The target is a DUF6194 domain-containing protein, and the sequence used here may be a single domain of it.

Target sequence: MSMERILSEIRSFEGVLELAPQPGSEHPRVSWGDYFFYFAPDGQVPTNRQPYATIVTKNYPDDAESRLDAPDRWRLNIHVGTKIAAELLGRAPAEARTPEADYSAEDVFLPHPLYGAYGWVCVVNPAESTLDTALEALRTAHRDDRRRVERRRGDDSAMKG

The binder, a 63-residue minibinder, starts as: MPFTKEEIEMLREAVEKNALELFAEMYQAVQIVLSEEPADEDDRKIGEYASKKALEMLRKQQQ

A model of the two together, with the target as the first chain:
Amino acid sequence: MSMERILSEIRSFEGVLELAPQPGSEHPRVSWGDYFFYFAPDGQVPTNRQPYATIVTKNYPDDAESRLDAPDRWRLNIHVGTKIAAELLGRAPAEARTPEADYSAEDVFLPHPLYGAYGWVCVVNPAESTLDTALEALRTAHRDDRRRVERRRGDDSAMKG
Amino acid sequence: MPFTKEEIEMLREAVEKNALELFAEMYQAVQIVLSEEPADEDDRKIGEYASKKALEMLRKQQQ
């Protein structure tokens, strides 16, 4: 299924950290069953940035329009930045979601329900229309996250005078 | 910083106690504000958005 292909692709990325909280773990209970992906070759979950991609498998209180509580539904979320988000969505990302979009539609790029204004896109159950593009977007998001880590280290060096 | 010292302390305690379970996807976003050095502009804006919503929730619990 497309989730297995997405997981296999992400797991092949250099330096990827997969946080997949399990039932009974010390992570927040609402996160159990979800996936969070970072570039973090040291194995430590960053505190100063979001994961570059997530997979969510259930509704949250302010994030229910994707109807993820229905069987076999899940949503891939990717931080691609506002420029790439506009290309994927066919228009500039709005600060607010448009009222006419069907946010439960499968296999279509949509602005992230909460973070759409901040360069996040999503796809419910990626399939023939979106999967190849989503894999490309994931490769880009991983590369961007790696660049963020490398830029931070360069900034720390530049502060030494 | 758009948050008062009292608001930062409320957020810090909530994160330490996993008190933001209703906003699990935002949990990491609140930590960005507490770190004081967001990785980029999108992370800063997301952190501020999530932290404002978290404070609204926490204030309701106090009242």

The site is built largely from target loops: a polar stretch from Thr47 to Gln50, another running from Tyr60 to Asp63, and a third carrying Leu114, Tyr115 and Tyr118. Strands contribute Phe36, Thr54, Val56 and Trp120, and a helix supplies Arg148 and Arg152. Binding was never measured; every structure and outcome here is a computed prediction.

Trial 1 changes binder alanine 29 to phenylalanine, and the modelled interface improves greatly. The alanine, in helix 2, offers only a backbone hydrogen bond to target Gln50. The ring lies against Gln50, Tyr115 and Trp120 of the target, probably filling an aromatic hollow that a methyl group leaves empty. This variant becomes the working design, which is replaced only when a trial improves on it.

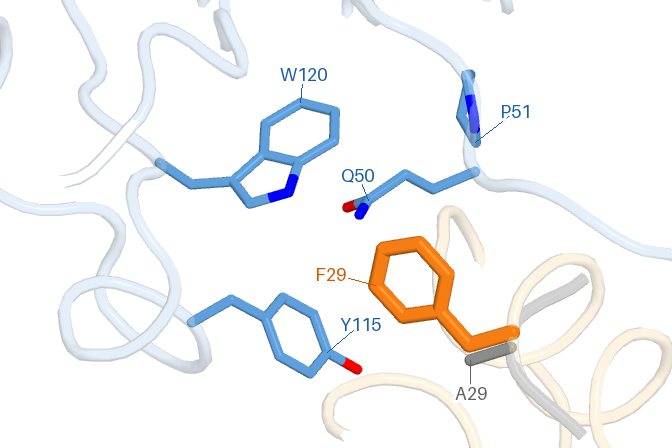
Alanine 29 (gray) to phenylalanine (orange), with target Gln50, Pro51, Tyr115 and Trp120 in blue. Dashes in these pictures mark polar contacts in a single prediction; the discussion ignores those that don't recur across predictions.

In trial 2, leucine 22 to glycine leaves the modelled interface about the same. At this loop position leucine only grazes target Val30, and glycine only grazes target Tyr60 and Pro61, so there seems little to lose. The working design keeps leucine.

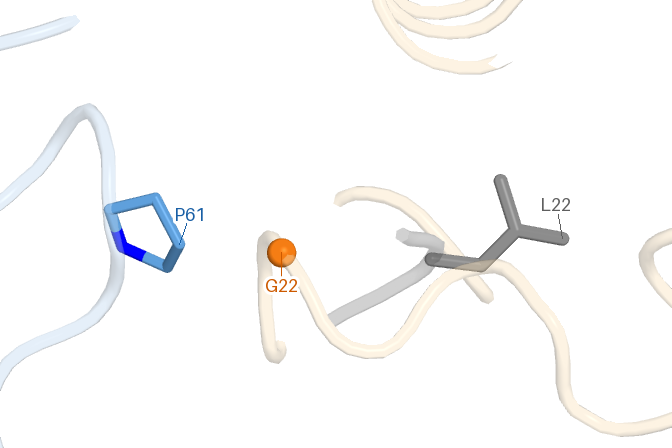
Leucine 22 to glycine near target Pro61, with the old binder laid onto the new pose.

Trial 3 pairs phenylalanine 29 to aspartate with alanine 39 to serine. The modelled interface deteriorates sharply, and the binder can no longer be placed reliably. Putting a charge where the ring met target Tyr115 and Trp120 is the likely cause, although the loop substitution beside target Asn48 may contribute.

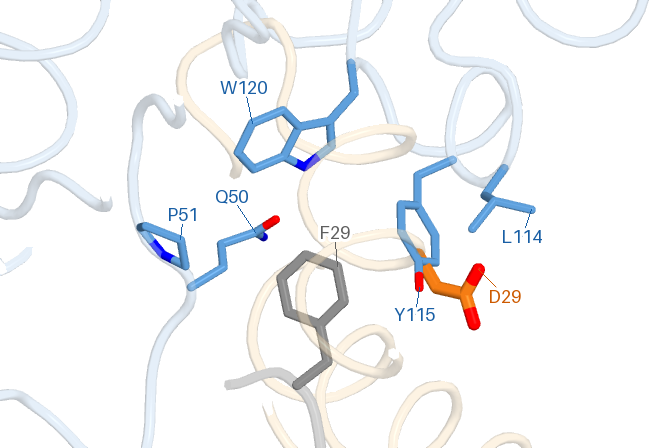
Phenylalanine 29 to aspartate, laid onto the earlier pose beside target Gln50, Tyr115 and Trp120.

Proline 38 to threonine, in trial 4, makes no appreciable difference. The new loop residue hydrogen-bonds through its backbone to target Asn48, but binder Glu37 and Ala39 lose their backbone bonds to that residue. The loop appears to trade contacts evenly.

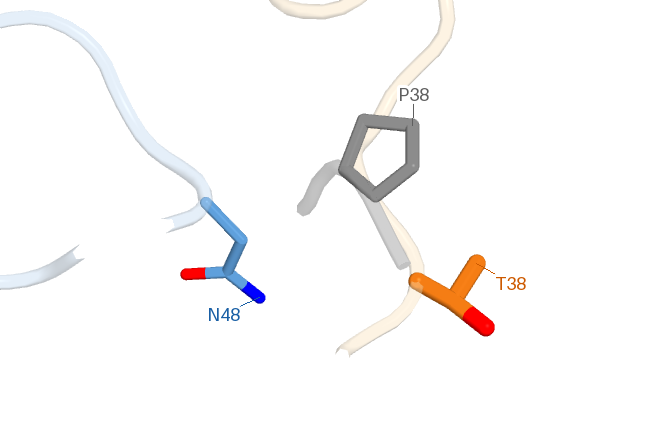
Proline 38 to threonine beside target Asn48.

Trial 5 changes phenylalanine 29 to tryptophan and methionine 57 to tyrosine, and the modelled interface deteriorates. Tryptophan keeps the phenylalanine's partners, reaches target Pro51 and hydrogen-bonds to target Gln50, while the tyrosine in helix 3 gives up methionine's contact with target Pro61. Either that loss or crowding by the larger ring could be responsible.

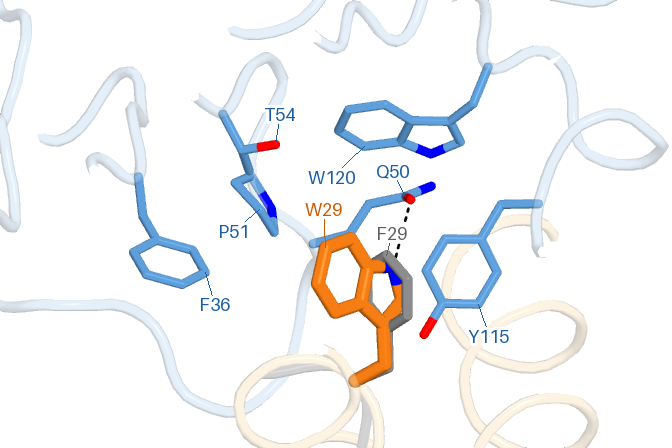
Phenylalanine 29 to tryptophan among target Gln50, Pro51, Tyr115 and Trp120.

With phenylalanine 29 to isoleucine alone, in trial 6, the modelled interface deteriorates. Isoleucine still meets target Tyr115 but misses Gln50 and Trp120. Hydrophobicity alone seems insufficient here without the reach and flat face of a ring.

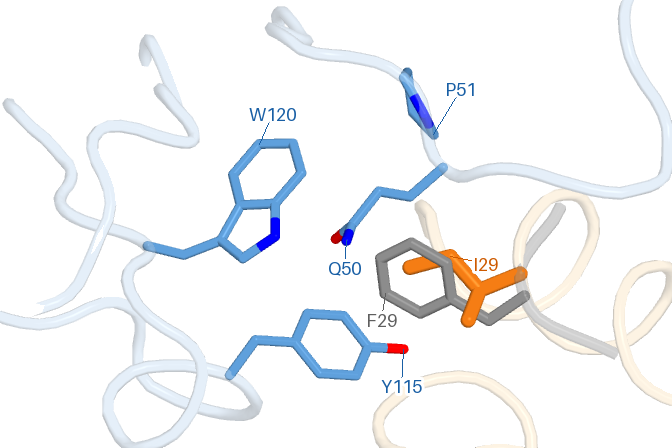
Phenylalanine 29 to isoleucine, with target Gln50, Tyr115 and Trp120.

Trial 7 combines phenylalanine 23 to serine with tyrosine 49 to proline, and the modelled interface deteriorates. In the loop, serine retains target Tyr60 but loses Pro61 and Leu114. Proline retains target Tyr118 but loses Tyr115 and, lacking an amide hydrogen, may distort helix 3.

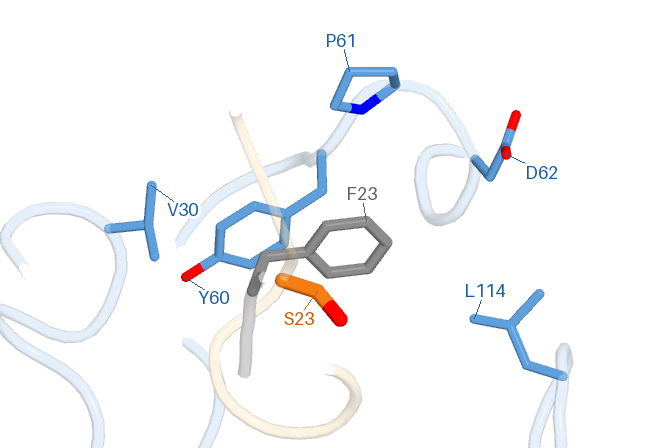
Phenylalanine 23 to serine near target Tyr60, Pro61 and Leu114.

Trial 8 changes phenylalanine 23 to serine, tyrosine 27 to lysine and proline 38 to glutamate. The modelled interface improves, and all three enter the working design. Serine again touches only target Tyr60, lysine gives up tyrosine's contact with target Pro28, and the glutamate backbone bonds to target Asn48 as neighboring backbone bonds disappear. Elsewhere, binder Glu25 gains a salt bridge to target Arg75, and binder Phe29 reaches target Pro51. No single substitution can be credited, but the result points to proline as the liability in trial 7.

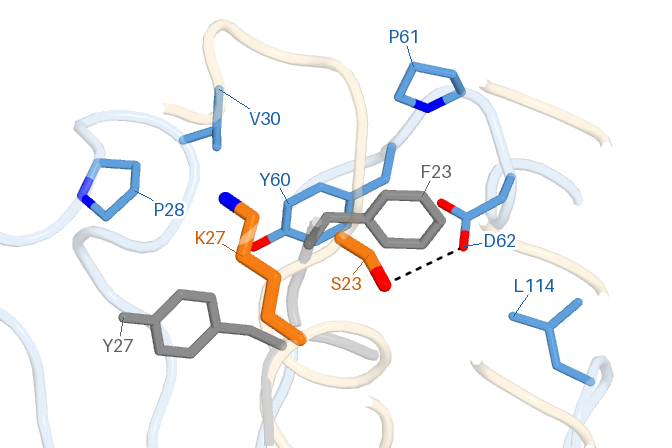
Phenylalanine 23 to serine and tyrosine 27 to lysine, with target Pro28, Val30 and Tyr60.

In trial 9, glutamine 31 to tyrosine, glutamate 37 to leucine and aspartate 40 to glutamate make the modelled interface deteriorate greatly. Position 40 keeps its salt bridge to target Arg152, but positions 31 and 37 lose hold of target Thr47 and Asn48, respectively, and the binder sits differently. Greasier side chains may suit this polar loop poorly.

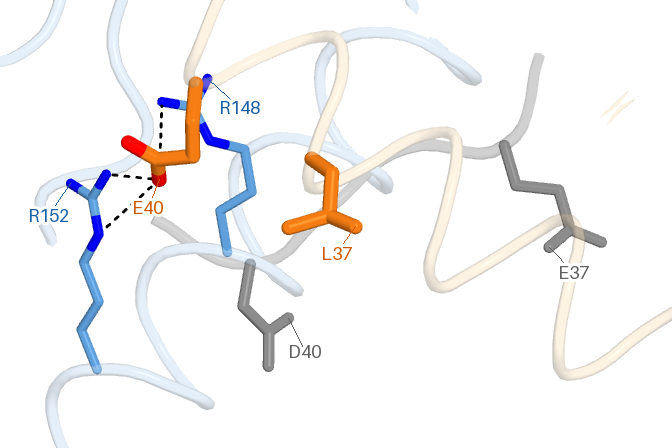
Aspartate 40 to glutamate and glutamate 37 to leucine near target Arg148 and Arg152, with the old binder laid onto the new pose.

Trial 10 introduces methionine 26 to isoleucine and glutamate 38 to leucine; the modelled interface deteriorates. Position 26 still only brushes target Asp62 and Tyr115, and position 38 keeps its backbone bond to target Asn48. The contacts do not explain this result.

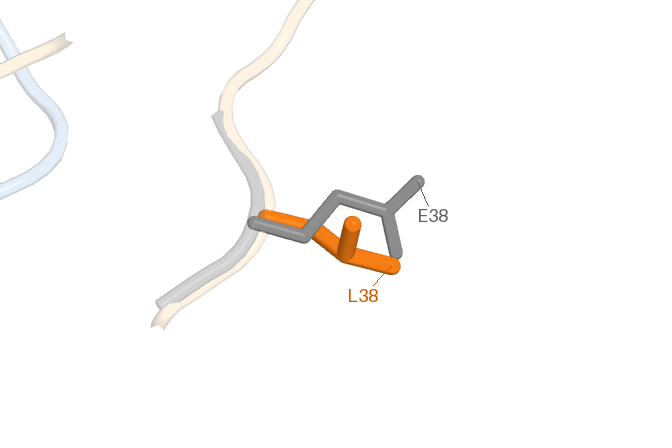
Glutamate 38 to leucine, with no target residue close enough to draw.

Trial 11 changes isoleucine 32 to threonine, aspartate 43 to glutamine and isoleucine 46 to alanine, and the modelled interface deteriorates severely. Threonine preserves the packing along target Asn48 to Gln50. In helix 3, however, glutamine loses the salt bridge to target Arg152 and the contact with Arg49, and alanine falls short of target Tyr115. Lost charge and lost bulk are both plausible causes.

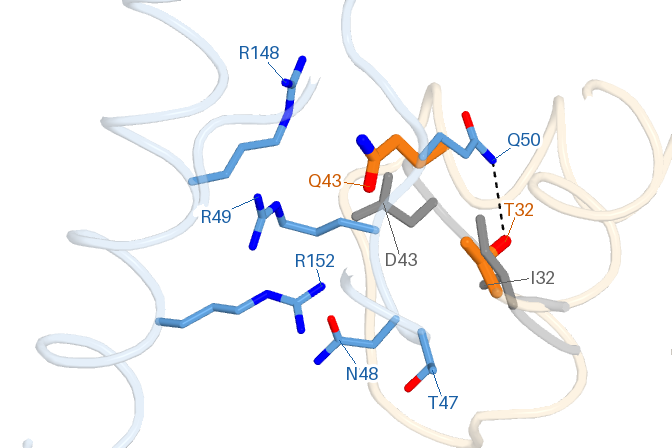
Aspartate 43 to glutamine and isoleucine 32 to threonine, with target Asn48, Arg49, Gln50 and Arg152.

Leucine 22 to glycine and alanine 39 to glutamine come together in trial 12, where the modelled interface improves. Glycine forms a backbone-to-backbone hydrogen bond with target Asp62, and binder Ser23 moves from target Tyr60 to hydrogen-bond with Tyr115. Glutamine only skims target Asn48, where alanine rested. Glycine's flexibility may let the loop settle, but it had no net effect in trial 2, so any benefit probably depends on the other substitutions now present. Both join the working design.

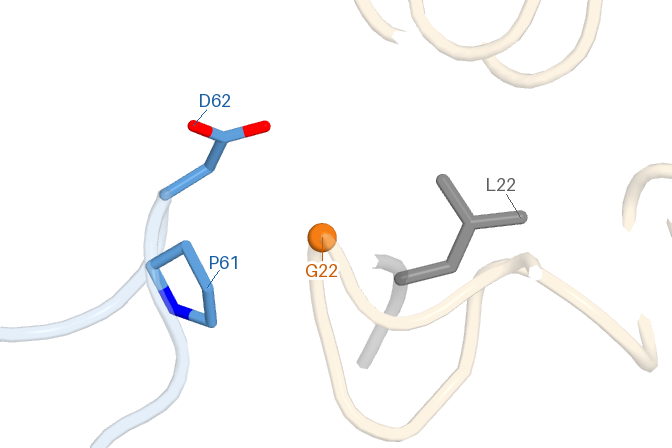
Leucine 22 to glycine beside target Pro61 and Asp62.

Trial 13 changes glycine 22 to serine, serine 23 to aspartate and lysine 45 to arginine, and the modelled interface holds steady. The new residues preserve, in turn, the backbone bond to target Asp62, the hydrogen bond to target Tyr115 and the packing against target Tyr118. Other small polar residues thus seem acceptable in the loop, though the working design stays as it is.

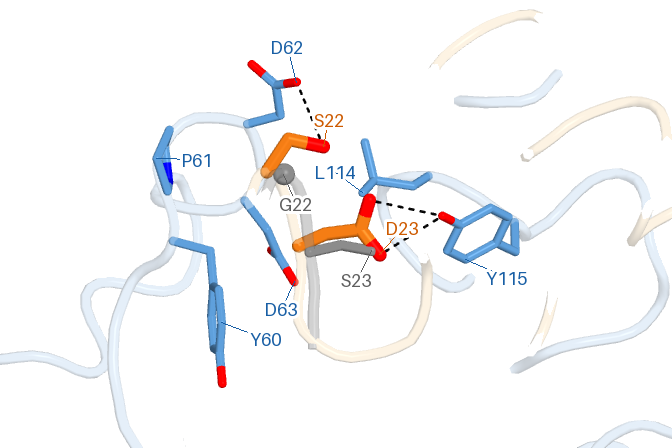
Glycine 22 to serine and serine 23 to aspartate, with target Asp62, Leu114 and Tyr115.

After glutamate 25 to isoleucine and methionine 26 to histidine in trial 14, the modelled interface deteriorates greatly. Isoleucine cannot replace the hydrogen bonds that glutamate makes from helix 2 to target Thr54 and His112. Histidine finds target Phe36 and Tyr60, but the preceding binder loop loses its bonds to target Asp62 and Tyr115. The new packing apparently cannot repay the lost polar network.

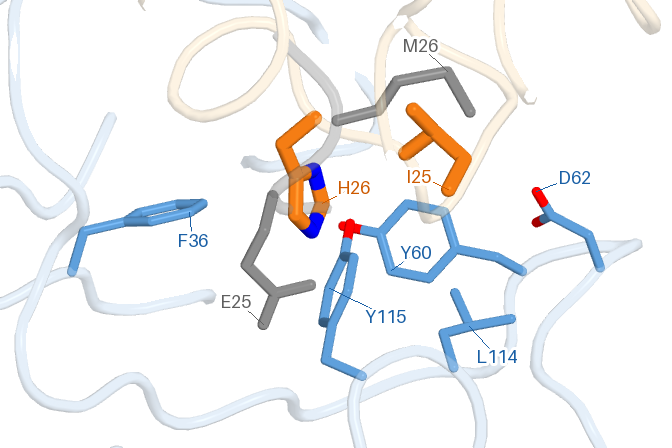
Glutamate 25 to isoleucine and methionine 26 to histidine near target Phe36, Tyr60, Asp62 and Tyr115, with the old binder laid onto the new pose.

Trial 15 pairs serine 23 to tyrosine with tyrosine 49 to isoleucine, and the modelled interface deteriorates sharply. Isoleucine still meets target Tyr115 and Tyr118, whereas the new tyrosine lies against target Tyr60 and Pro61 and forfeits serine's hydrogen bond to Tyr115. This implicates position 23, though neither substitution is tested alone.

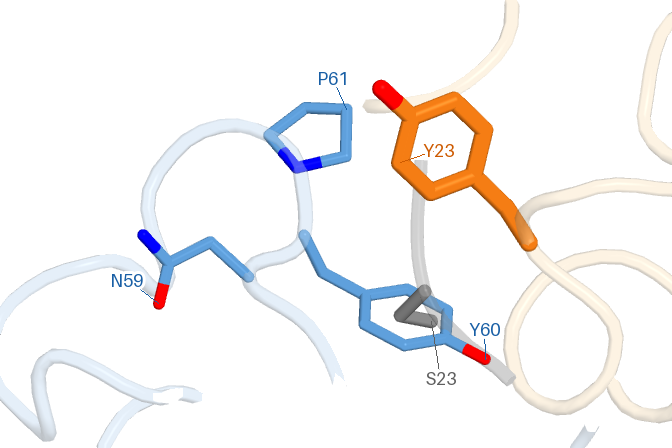
Serine 23 to tyrosine near target Tyr60 and Pro61, with the old binder laid onto the new pose.

In trial 16, glycine 22 to arginine and alanine 24 to leucine cause a large deterioration of the modelled interface. Arginine touches target Pro61 without the backbone bond to Asp62. Leucine leaves target Val56 and Tyr60 for Ser31, Asp34 and Phe36, and binder Ser23 loses target Tyr115. The added bulk probably displaces the loop.

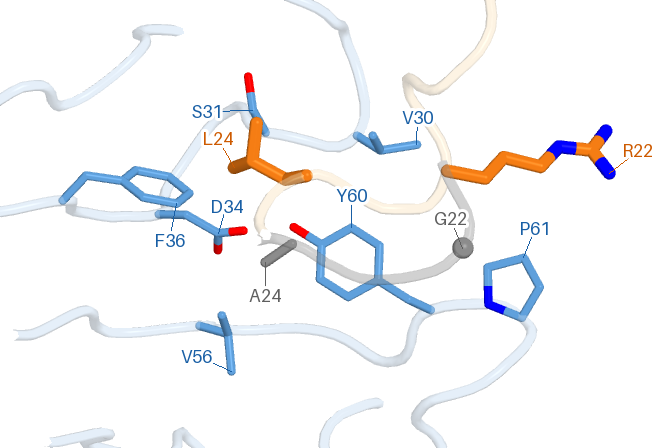
Glycine 22 to arginine and alanine 24 to leucine, with target Ser31, Asp34, Phe36 and Pro61.

Trial 17, glutamate 21 to arginine, leaves the modelled interface essentially unchanged. This loop residue exchanges contact with target Val30 for a glancing approach to Tyr60 and Pro61. Tolerance of a charge reversal suggests a peripheral position, and glutamate stays.

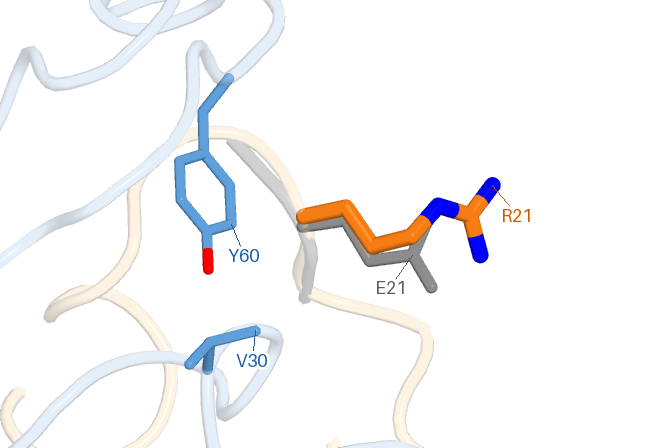
Glutamate 21 to arginine near target Val30 and Tyr60.

Trial 18 changes isoleucine 32 to glutamate, aspartate 42 to leucine and tyrosine 49 to methionine. The modelled interface deteriorates greatly, with no dependable placement of the binder. The isoleucine had lain along target Asn48 to Gln50 and the tyrosine against target Tyr115 and Tyr118, while the aspartate hardly met the target. Disturbing two packing sites at once is a possible explanation.

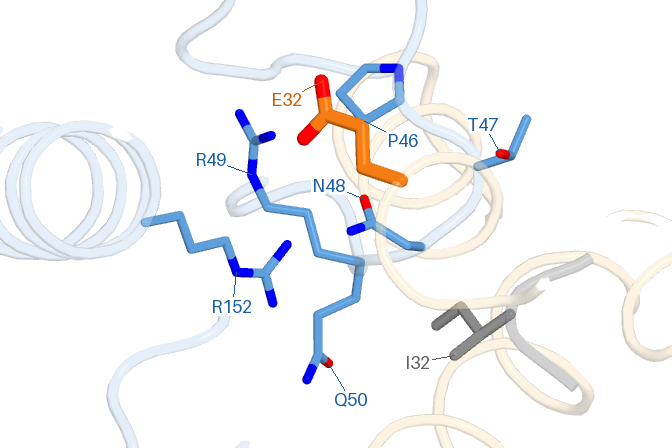
Isoleucine 32 to glutamate, laid onto the earlier pose beside target Thr47, Asn48, Arg49 and Gln50.

The best design overall comes from trial 12 and carries Gly22, Ser23, Lys27, Phe29, Glu38 and Gln39. Its interface is confidently predicted and far better than the starting one.

Final sequence: MPFTKEEIEMLREAVEKNALEGSAEMKQFVQIVLSEEEQDEDDRKIGEYASKKALEMLRKQQQ

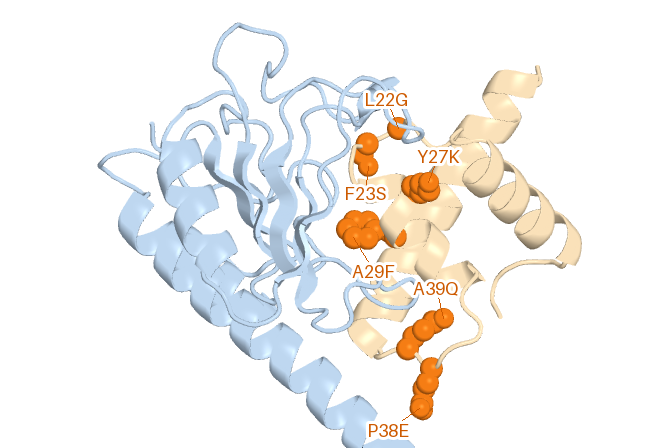
The final complex, with the target pale blue, the binder pale orange and side chains that differ from the start as orange spheres.

The predictions most clearly favor phenylalanine at binder position 29, set against target Gln50, Tyr115 and Trp120. Other preferences rest on combined substitutions and are less certain. Small residues at binder positions 22 to 24 appear to let the loop bond to target Asp62 and Tyr115, while binder Glu25 engages target Thr54 and His112. Binder Asp40 and Asp43 complement target Arg152, binder Ile32 covers target Asn48 to Gln50, and binder Ile46 and Tyr49 supply bulk against target Tyr115 and Tyr118. The predictions disfavor a smaller or charged residue at 29, bulky residues in the reseated 22 to 24 loop, proline at 49 in helix 3, and loss of the acidic side chains at 25, 37 and 43.